# Antibody Fv variants against a Streptomyces acyl carrier protein

Target, acyl carrier protein from Streptomyces: MTAYDTLKKIFVDDLKVPDDLIAPDATLKDIEFDSLALVELTVILERDLGVEIHEDELKELATLGDMARLVDERVAQAHA

Starting Fv, with the heavy chain (HC) and light chain (LC) each numbered sequentially: VH: QVQLQESGPGLVKPSETLSLTCTVSGFSVNKYNSHWVRQAPGKGLEWLGVIQRMGNTYYNTPFTSRLTISVDTSKNQFSLKLSSVTAADTAVYYCARTDHAVLDHWGQGTLVTVSS VL: EIVLTQSPDFQSVTPKEKVTITCRASQSADDVLHWYQQKPDQSPKLLIKHANELESGIPSRFSGSGSGTDFTLTINSLEAEDAATYYCQQGLSQPLTFGQGTKLEIK

Predicted starting complex, target first:
Amino acid sequence: MTAYDTLKKIFVDDLKVPDDLIAPDATLKDIEFDSLALVELTVILERDLGVEIHEDELKELATLGDMARLVDERVAQAHA
Amino acid sequence: QVQLQESGPGLVKPSETLSLTCTVSGFSVNKYNSHWVRQAPGKGLEWLGVIQRMGNTYYNTPFTSRLTISVDTSKNQFSLKLSSVTAADTAVYYCARTDHAVLDHWGQGTLVTVSS
Amino acid sequence: EIVLTQSPDFQSVTPKEKVTITCRASQSADDVLHWYQQKPDQSPKLLIKHANELESGIPSRFSGSGSGTDFTLTINSLEAEDAATYYCQQGLSQPLTFGQGTKLEIK
């Protein structure tokens, strides 16, 4: 399962984002994320993937696909 | 039917601004992300940038100081301006849209030659 | 930036043969990798989306596979009209990037 697929499941199942809003080129604004949603996402990512990503890092990303790339990098670093 | 069509001058002098317009039909320009891609003669495809449906822009790194992408929703058009052109900017320019991160529809392309 | 490297750059092939083109990403593109066909003097045409989804209207002899960093476009039983240049493109992360292209010619 890819990082993007994992993020999509978190968005839909845990954060209740409508599935039809989610695409790799969608922005945080497109999915209507606020600061609380970003904090919740960081908690879930640490819990489920063991990666520590701060909400400030997530805010700087242009798209959900960029977020998946960051998660991939952090998972790879954790296993190195 | 989804269609995109590039228009603009085919010849631009060095140091001037290249200006192109993409006219779209079969969809509203403010519902999809709108892209410019170019291809120098005999070369590969090069992504220039995007204007997202919400109006944010992102430009490929080599073009951040020279490129402007804008949209005119009332005309169902989006545009490219590339300033300070050189011969290296001679290319076929394509407009395209994404649907779920896929460039699924492209214009026919327009050749722009930069020459004195 | 995700750099895409295609292999081979050029291939001369006989009709009815199976053709395989590879695309390698410098970092994971997940499954957000697409394949395009471009014939001379034409715009690129989408063939395969999301690594393995055949675009509507594209012949079933085209297929795609892969995920992460290694992707493959396959043409089963090559036809003469398949002579073209093929590009992979990742749509996961900006800037969007293309492979350098693979030119297929018919023997």
């Amino acid at each position: 399962m890819t990082a993007y697929d994992t993020l999509k499941k978190i968005f839909v199942d845990d954060l209740k984002v409508p599935d039809d809003l989610i695409a790799p080129d969608a922005t945080l604004k497109d999915i209507e994320f606020d600061s609380l949603a970003l904090v919740e996402l960081t908690v879930i990512l640490e819990r489920d993937l063991g990666v520590e990503i701060h909400e400030d890092e997530l805010k700087e990303l242009a798209t959900l696909g960029d977020m998946a790339r960051l998660v991939d990098e952090r998972v790879a670093q954790a296993h190195a | 039917q989804v269609q995109l069509q590039e228009s603009g001058p085919g010849l631009v002098k060095p140091s001037e601004t290249l200006s192109l317009t993409c006219t779209v039909s079969g969809f509203s320009v403010n519902k999809y992300n709108s892209h410019w891609v170019r291809q120098a003669p005999g070369k590969g495809l090069e992504w220039l940038g995007v204007i997202q449906r919400m109006g944010n822009t992102y430009y490929n790194t080599p073009f951040t100081s020279r490129l402007t992408i804008s949209v005119d929703t009332s005309k169902n058009q989006f545009s490219l301006k590339l300033s300070s052109v050189t011969a290296a900017d001679t290319a076929v320019y394509y407009c395209a849209r994404t649907d779920h991160a896929v460039l699924d529809h492209w214009g026919q392309g327009t050749l722009v030659t930069v020459s004195s | 930036e995700i750099v895409l490297t295609q292999s081979p750059d050029f291939q001369s092939v006989t009709p009815k043969e199976k053709v395989t083109i590879t695309c390698r990403a410098s970092q994971s593109a997940d499954d957000v990798l697409h394949w395009y066909q471009q014939k001379p003097d034409q715009s690129p045409k989408l063939l395969i989306k999301h690594a393995n989804e055949l675009e509507s209207g594209i012949p079933s002899r085209f297929s795609g596979s892969g995920s992460g960093t290694d992707f493959t476009l396959t043409i089963n039983s090559l036809e003469a009209e398949d002579a073209a240049t093929y590009y992979c493109q990742q749509g996961l992360s900006q800037p969007l990037t293309f492979g350098q292209g693979t030119k297929l010619e018919i023997k």

All structures here, and all gains, losses and ties in binding, are computational estimates rather than measurements.

## The heavy-chain loops and the light-chain rim

For this binder, HC A101K is predicted to hinder binding severely. In the starting design, which is the current lead, this CDR-H3 alanine rests against target P24 and D25, and its backbone hydrogen-bonds to D25. The mutant cannot be placed reliably on the target. Lysine could complement the aspartate's charge, but probably lacks room here.

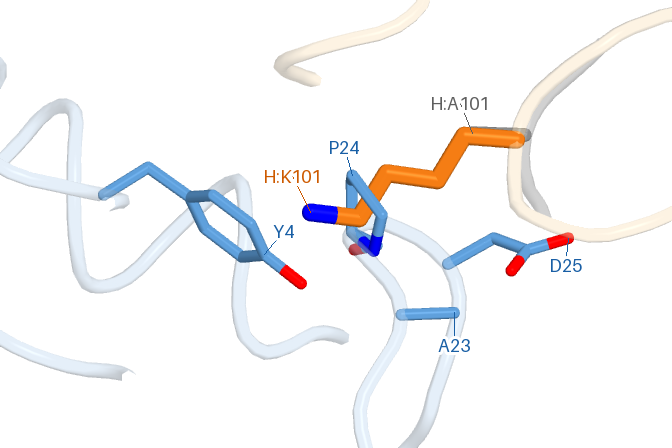
HC A101K laid onto the starting pose near target P24 and D25, with the old side chain gray, the new one orange and target residues blue. Each close-up shows one of several predicted models, with close polar atoms joined by dashes; the text counts only contacts that most of the models share.

HC R53Y with HC H100Y vs. the current lead: much weaker in the prediction. HC R53 in CDR-H2 forms a salt bridge with target D30, and HC H100 in CDR-H3 lies against target A23. The double mutant has no dependable pose, which could reflect lost charge, added bulk or both.

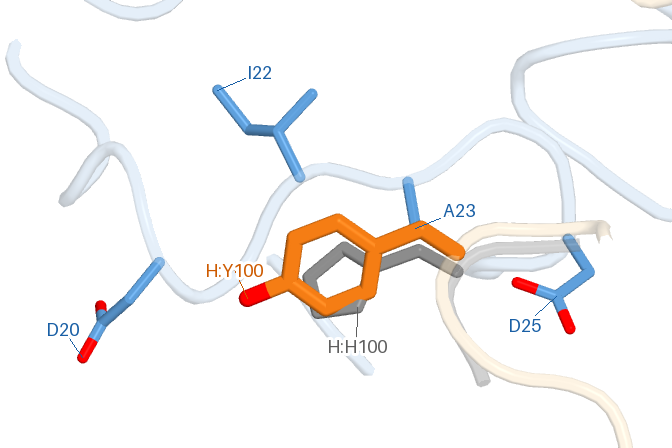
HC H100Y beside target D20, I22, A23 and D25.

Entry for HC M54N with LC S28N; relative to the current lead, computed binding deteriorates sharply. The CDR-H2 methionine leans on target K29, while the CDR-L1 serine only grazes target D72. The mutant's placement is uncertain. Losing methionine's packing is a plausible cause, though neither change is tested alone.

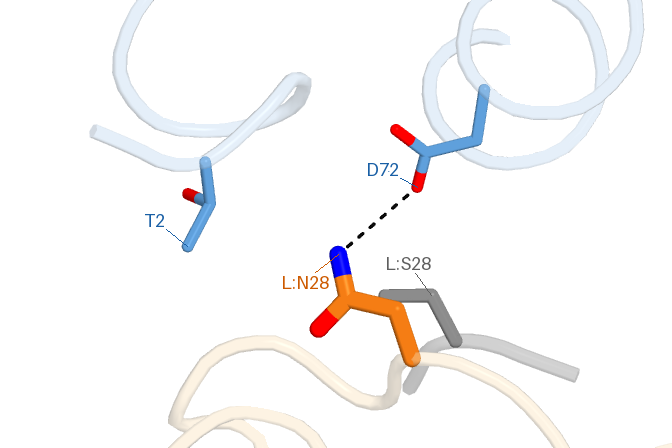
LC S28N with target T2 and D72.

LC S93D is expected to hinder binding greatly. This CDR-L3 serine hydrogen-bonds to target D66 and R69, and with aspartate no convincing complex emerges. A hydroxyl can both donate and accept hydrogen bonds, whereas a carboxylate might suit target R69 but probably repels D66.

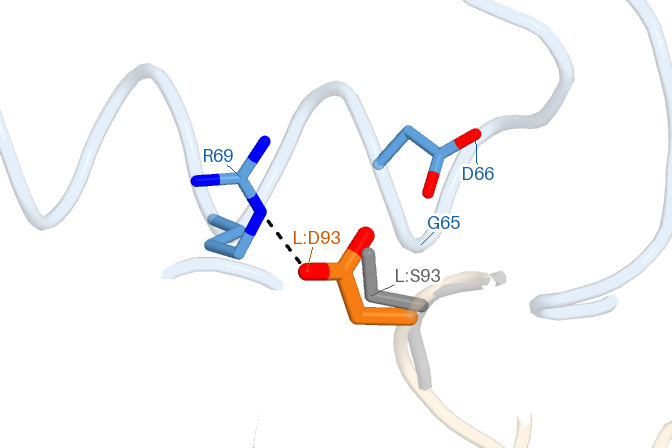
LC S93D near target G65, D66 and R69.

HC M54K with HC A101S vs. the current lead: about equivalent in modelled binding. HC K54 only brushes target K29 and D30, where methionine packs against K29. HC S101 keeps alanine's contacts with target P24 and D25, including the backbone hydrogen bond, suggesting that another small residue fits. Neither change is carried forward.

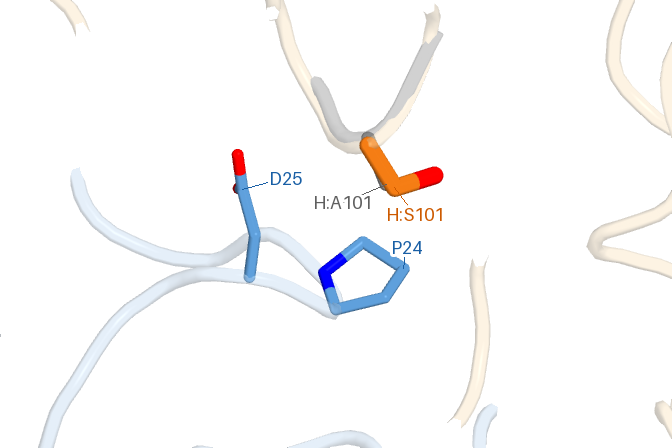
HC A101S next to target P24 and D25.

Entry for HC A101S with LC Q94R; predicted binding falls far below the current lead's. LC Q94 in CDR-L3 hydrogen-bonds through its backbone to target D66, and the mutant has no trustworthy pose. Since the preceding pair tolerates HC S101, the arginine is the likelier cause, although a backbone contact does not explain why.

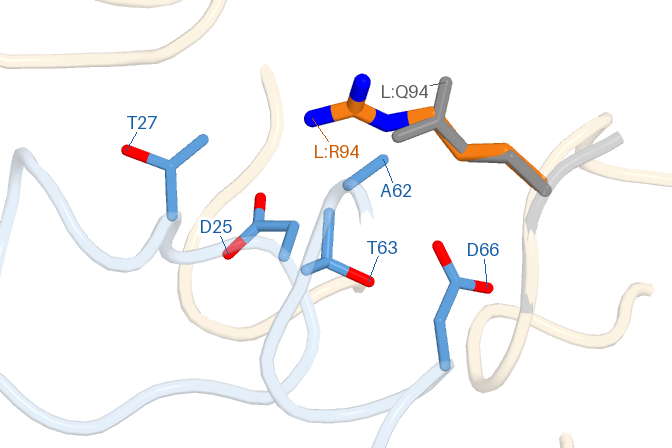
LC Q94R among target D25, T27, A62, T63 and D66.

For this binder, HC A101H with LC Q27R is computed to hinder binding severely. HC A101 sits against target P24 and D25, and LC Q27 in CDR-L1 against target R69. The mutant's contacts are unresolved. Histidine may crowd the alanine's site, and arginine may repel target R69, but the effects cannot be separated.

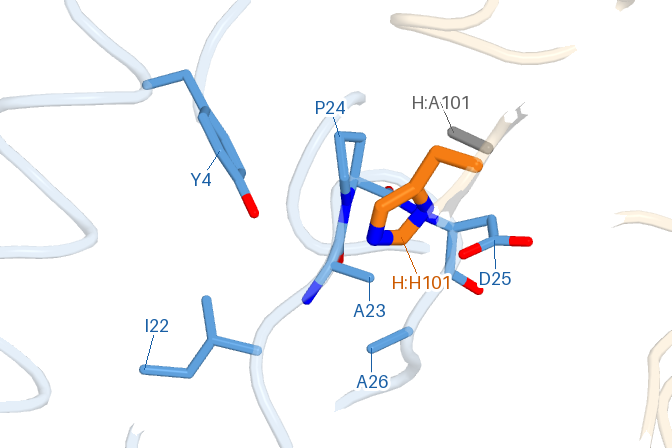
HC A101H laid onto the starting pose, near target Y4, A23, P24 and D25.

## CDR-H1 and CDR-H2 at the target's aspartates

HC N33S vs. the current lead: far weaker by prediction. The CDR-H1 asparagine hydrogen-bonds to target D25, and the serine mutant finds no well-defined position on the target. Serine is also polar, but may be too short to make the same bond.

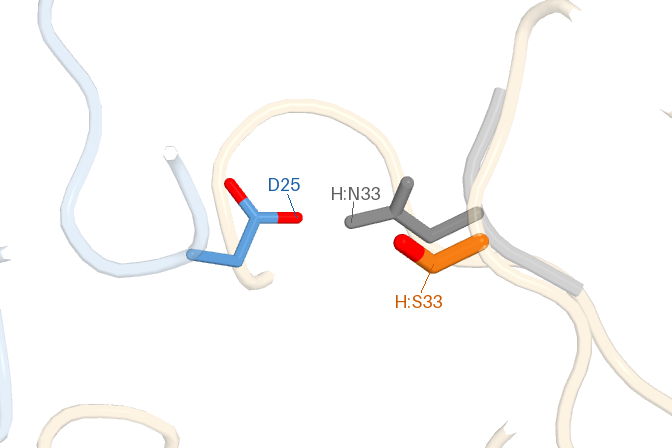
HC N33S with target D25.

Entry for HC R53H; relative to the current lead, modelled binding deteriorates, though less drastically than with the earlier losses. Arginine's salt bridge to target D30 gives way to an uncertain pose. Histidine is shorter and mostly uncharged at neutral pH, so it likely complements this acidic patch less well.

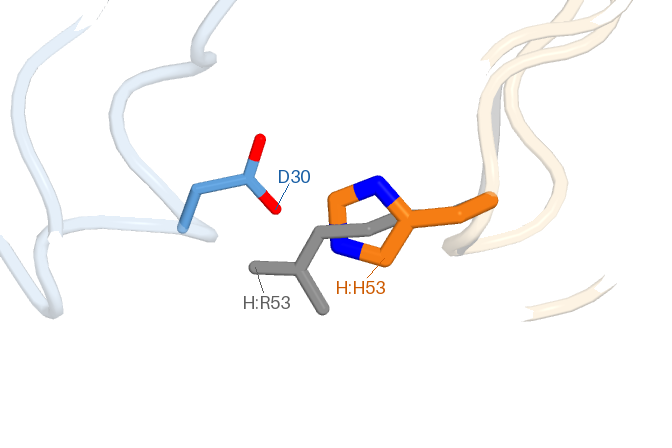
HC R53H with target D30.

## Around CDR-L3

HC M54Y with LC L92F is predicted to hinder binding greatly. HC M54 contacts target K29, and LC L92 in CDR-L3 lies over target G65, where the lack of a side chain lets it approach the helix closely. No reliable complex results. Rigid rings may fit these surfaces poorly, but either change could be responsible.

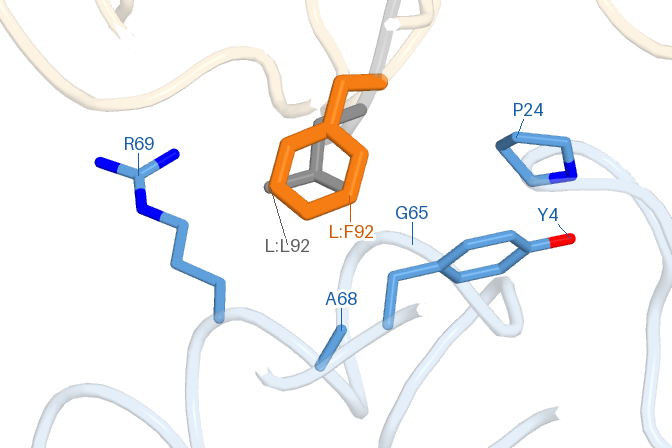
LC L92F amid target Y4, P24, G65, A68 and R69.

LC Q94M vs. the current lead: roughly equivalent in computed binding. The pose differs, however: glutamine's backbone bonds to target D66, whereas methionine lies against target S35 and L36. The tie therefore says little about methionine at the original site, and the starting design remains the current lead.

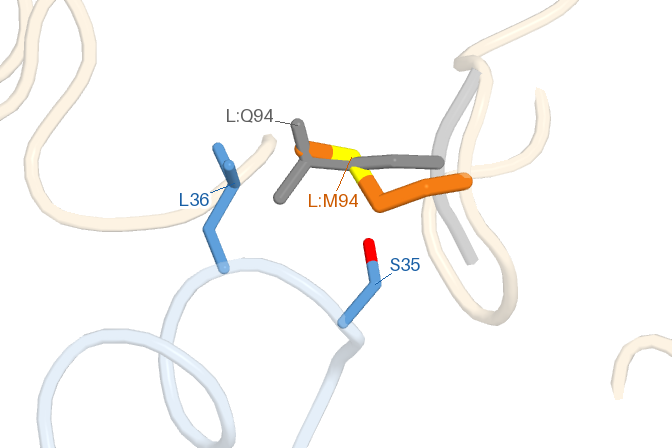
LC Q94M near target S35 and L36, with the earlier binder laid onto the mutant's pose.

## CDR-H3 and its partner loops

Entry for HC T98M with LC D30E; relative to the current lead, predicted binding improves greatly. In CDR-H3, HC M98 trades threonine's hydrogen bond to target D25 for packing against that residue. In CDR-L1, LC D30 contacts target T2 and Y4 and bonds to the Y4 backbone. LC E30 keeps that bond, adds hydrogen bonds to target T2 and the A3 backbone, and packs against T2, A3 and D72. Its extra reach seems to suit the start of this helix, where backbone amides can donate to a carboxylate, although the like charge of target D72 stays close.

Elsewhere, LC L92 gains a backbone-to-backbone hydrogen bond with target D66 and contact with R69, and LC D31 is no longer near the like charge of target D5. Packing is lost between HC A101 and target D25, and between LC V32 and target P24. Neither change can be credited alone, and both enter the current lead.

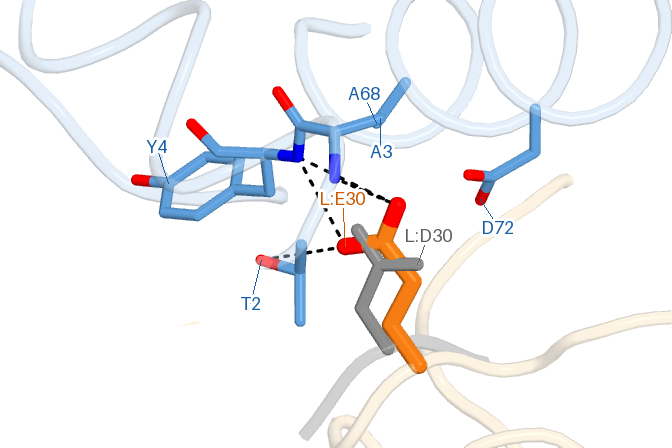
LC D30E with target T2, A3, Y4, A68 and D72.

For this binder, HC R53K with HC H100Q is expected to help binding. Lysine gives up the salt bridge and only skims target D30. Glutamine replaces histidine's packing against target A23 with glancing contacts from I22 to D25, and LC L92 loses its backbone bond to target D66. These contacts do not explain the gain. Both changes are carried forward.

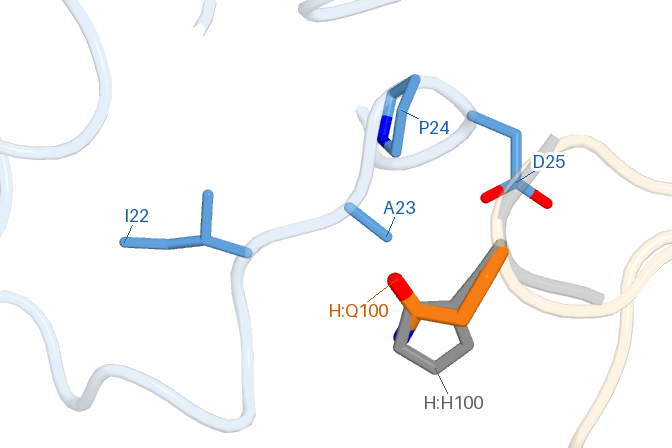
HC H100Q alongside target I22, A23, P24 and D25.

HC K53R vs. the current lead: about equivalent in the prediction. Arginine restores the salt bridge to target D30 with no clear benefit, so positive charge may matter more than exact pairing. The tie also points to HC H100Q as the source of the preceding gain. HC K53 stays.

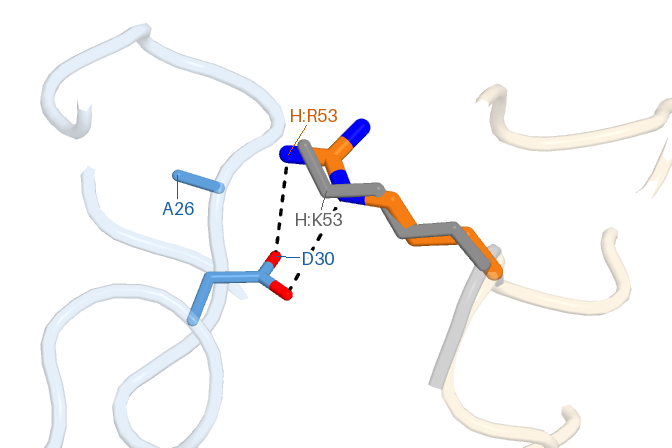
HC K53R near target A26 and D30.

## The heavy chain along target D25 to D30

Entry for HC N56E; relative to the current lead, computed binding improves. The CDR-H2 asparagine grazes target K29, while glutamate lightly touches both T27 and K29, and HC Q52 now settles against target T27. Attraction to the lysine or this neighboring contact may explain the gain, though no salt bridge appears. The change joins the current lead.

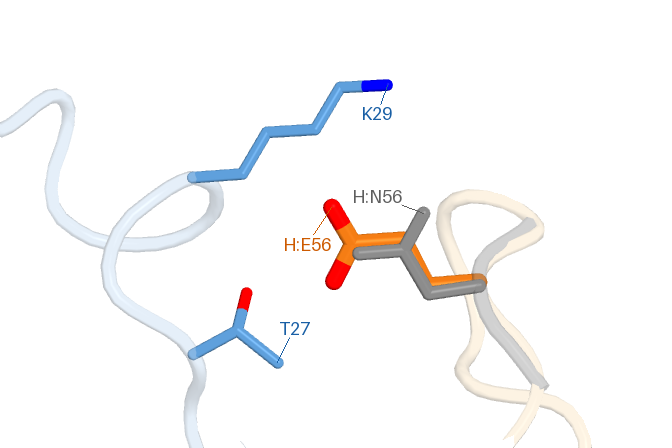
HC N56E beside target T27 and K29.

HC N33R is predicted to hinder binding severely. In the current lead, the asparagine hydrogen-bonds to both the side chain and backbone of target D25, while the arginine mutant cannot be positioned with confidence. Together with HC N33S, this suggests that the site depends on asparagine's size and geometry, which an opposite charge cannot replace.

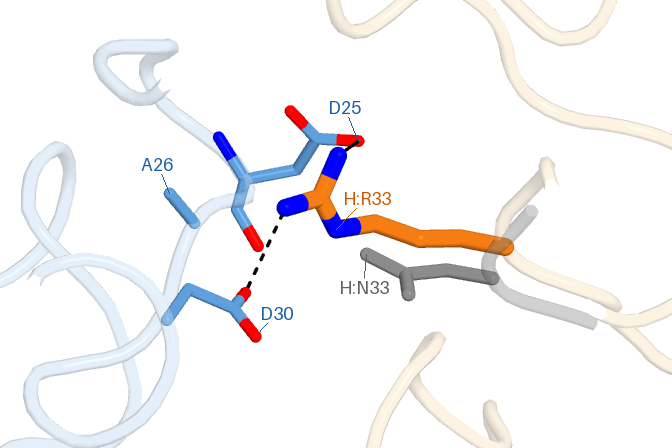
HC N33R with target D25, A26 and D30.

## The whole interface

The best design overall carries HC R53K, N56E, T98M and H100Q together with LC D30E. Its predicted binding is far better than the starting design's, and its interface is modelled with confidence.

Final Fv: VH: QVQLQESGPGLVKPSETLSLTCTVSGFSVNKYNSHWVRQAPGKGLEWLGVIQKMGETYYNTPFTSRLTISVDTSKNQFSLKLSSVTAADTAVYYCARMDQAVLDHWGQGTLVTVSS VL: EIVLTQSPDFQSVTPKEKVTITCRASQSAEDVLHWYQQKPDQSPKLLIKHANELESGIPSRFSGSGSGTDFTLTINSLEAEDAATYYCQQGLSQPLTFGQGTKLEIK

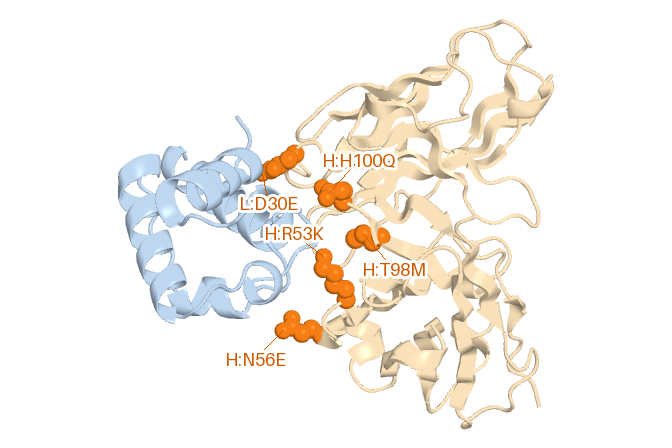
The final complex, with the target pale blue, the binder pale orange and side chains that differ from the start as orange spheres.

Around target P24 and D25, the predictions favor a close fit: a hydrogen-bonding asparagine at HC 33, a small residue at HC 101 and glutamine at HC 100. They also favor methionine at HC 98 against target D25, tested only together with the glutamate at LC 30 that reaches target T2 to Y4.

Along target T27 to D30, they favor lysine or arginine at HC 53 and glutamate at HC 56, with HC Q52 and M54 supplying packing. On the target's A62 to R69 stretch, HC Y58 and LC L92 provide packing, the LC S93 hydroxyl bridges target D66 and R69, and the LC Q94 backbone bonds to target D66.

The predictions disfavor serine or arginine at HC 33, histidine at HC 53, lysine at HC 101 and aspartate at LC 93. Paired changes give less certain warnings against aromatic replacements at HC 53, 54, 100 and 101 or LC 92, arginine at LC 27 or 94, and asparagine at HC 54 or LC 28. Although this site is acidic, adding positive charge brings no predicted gain in any mutant tried.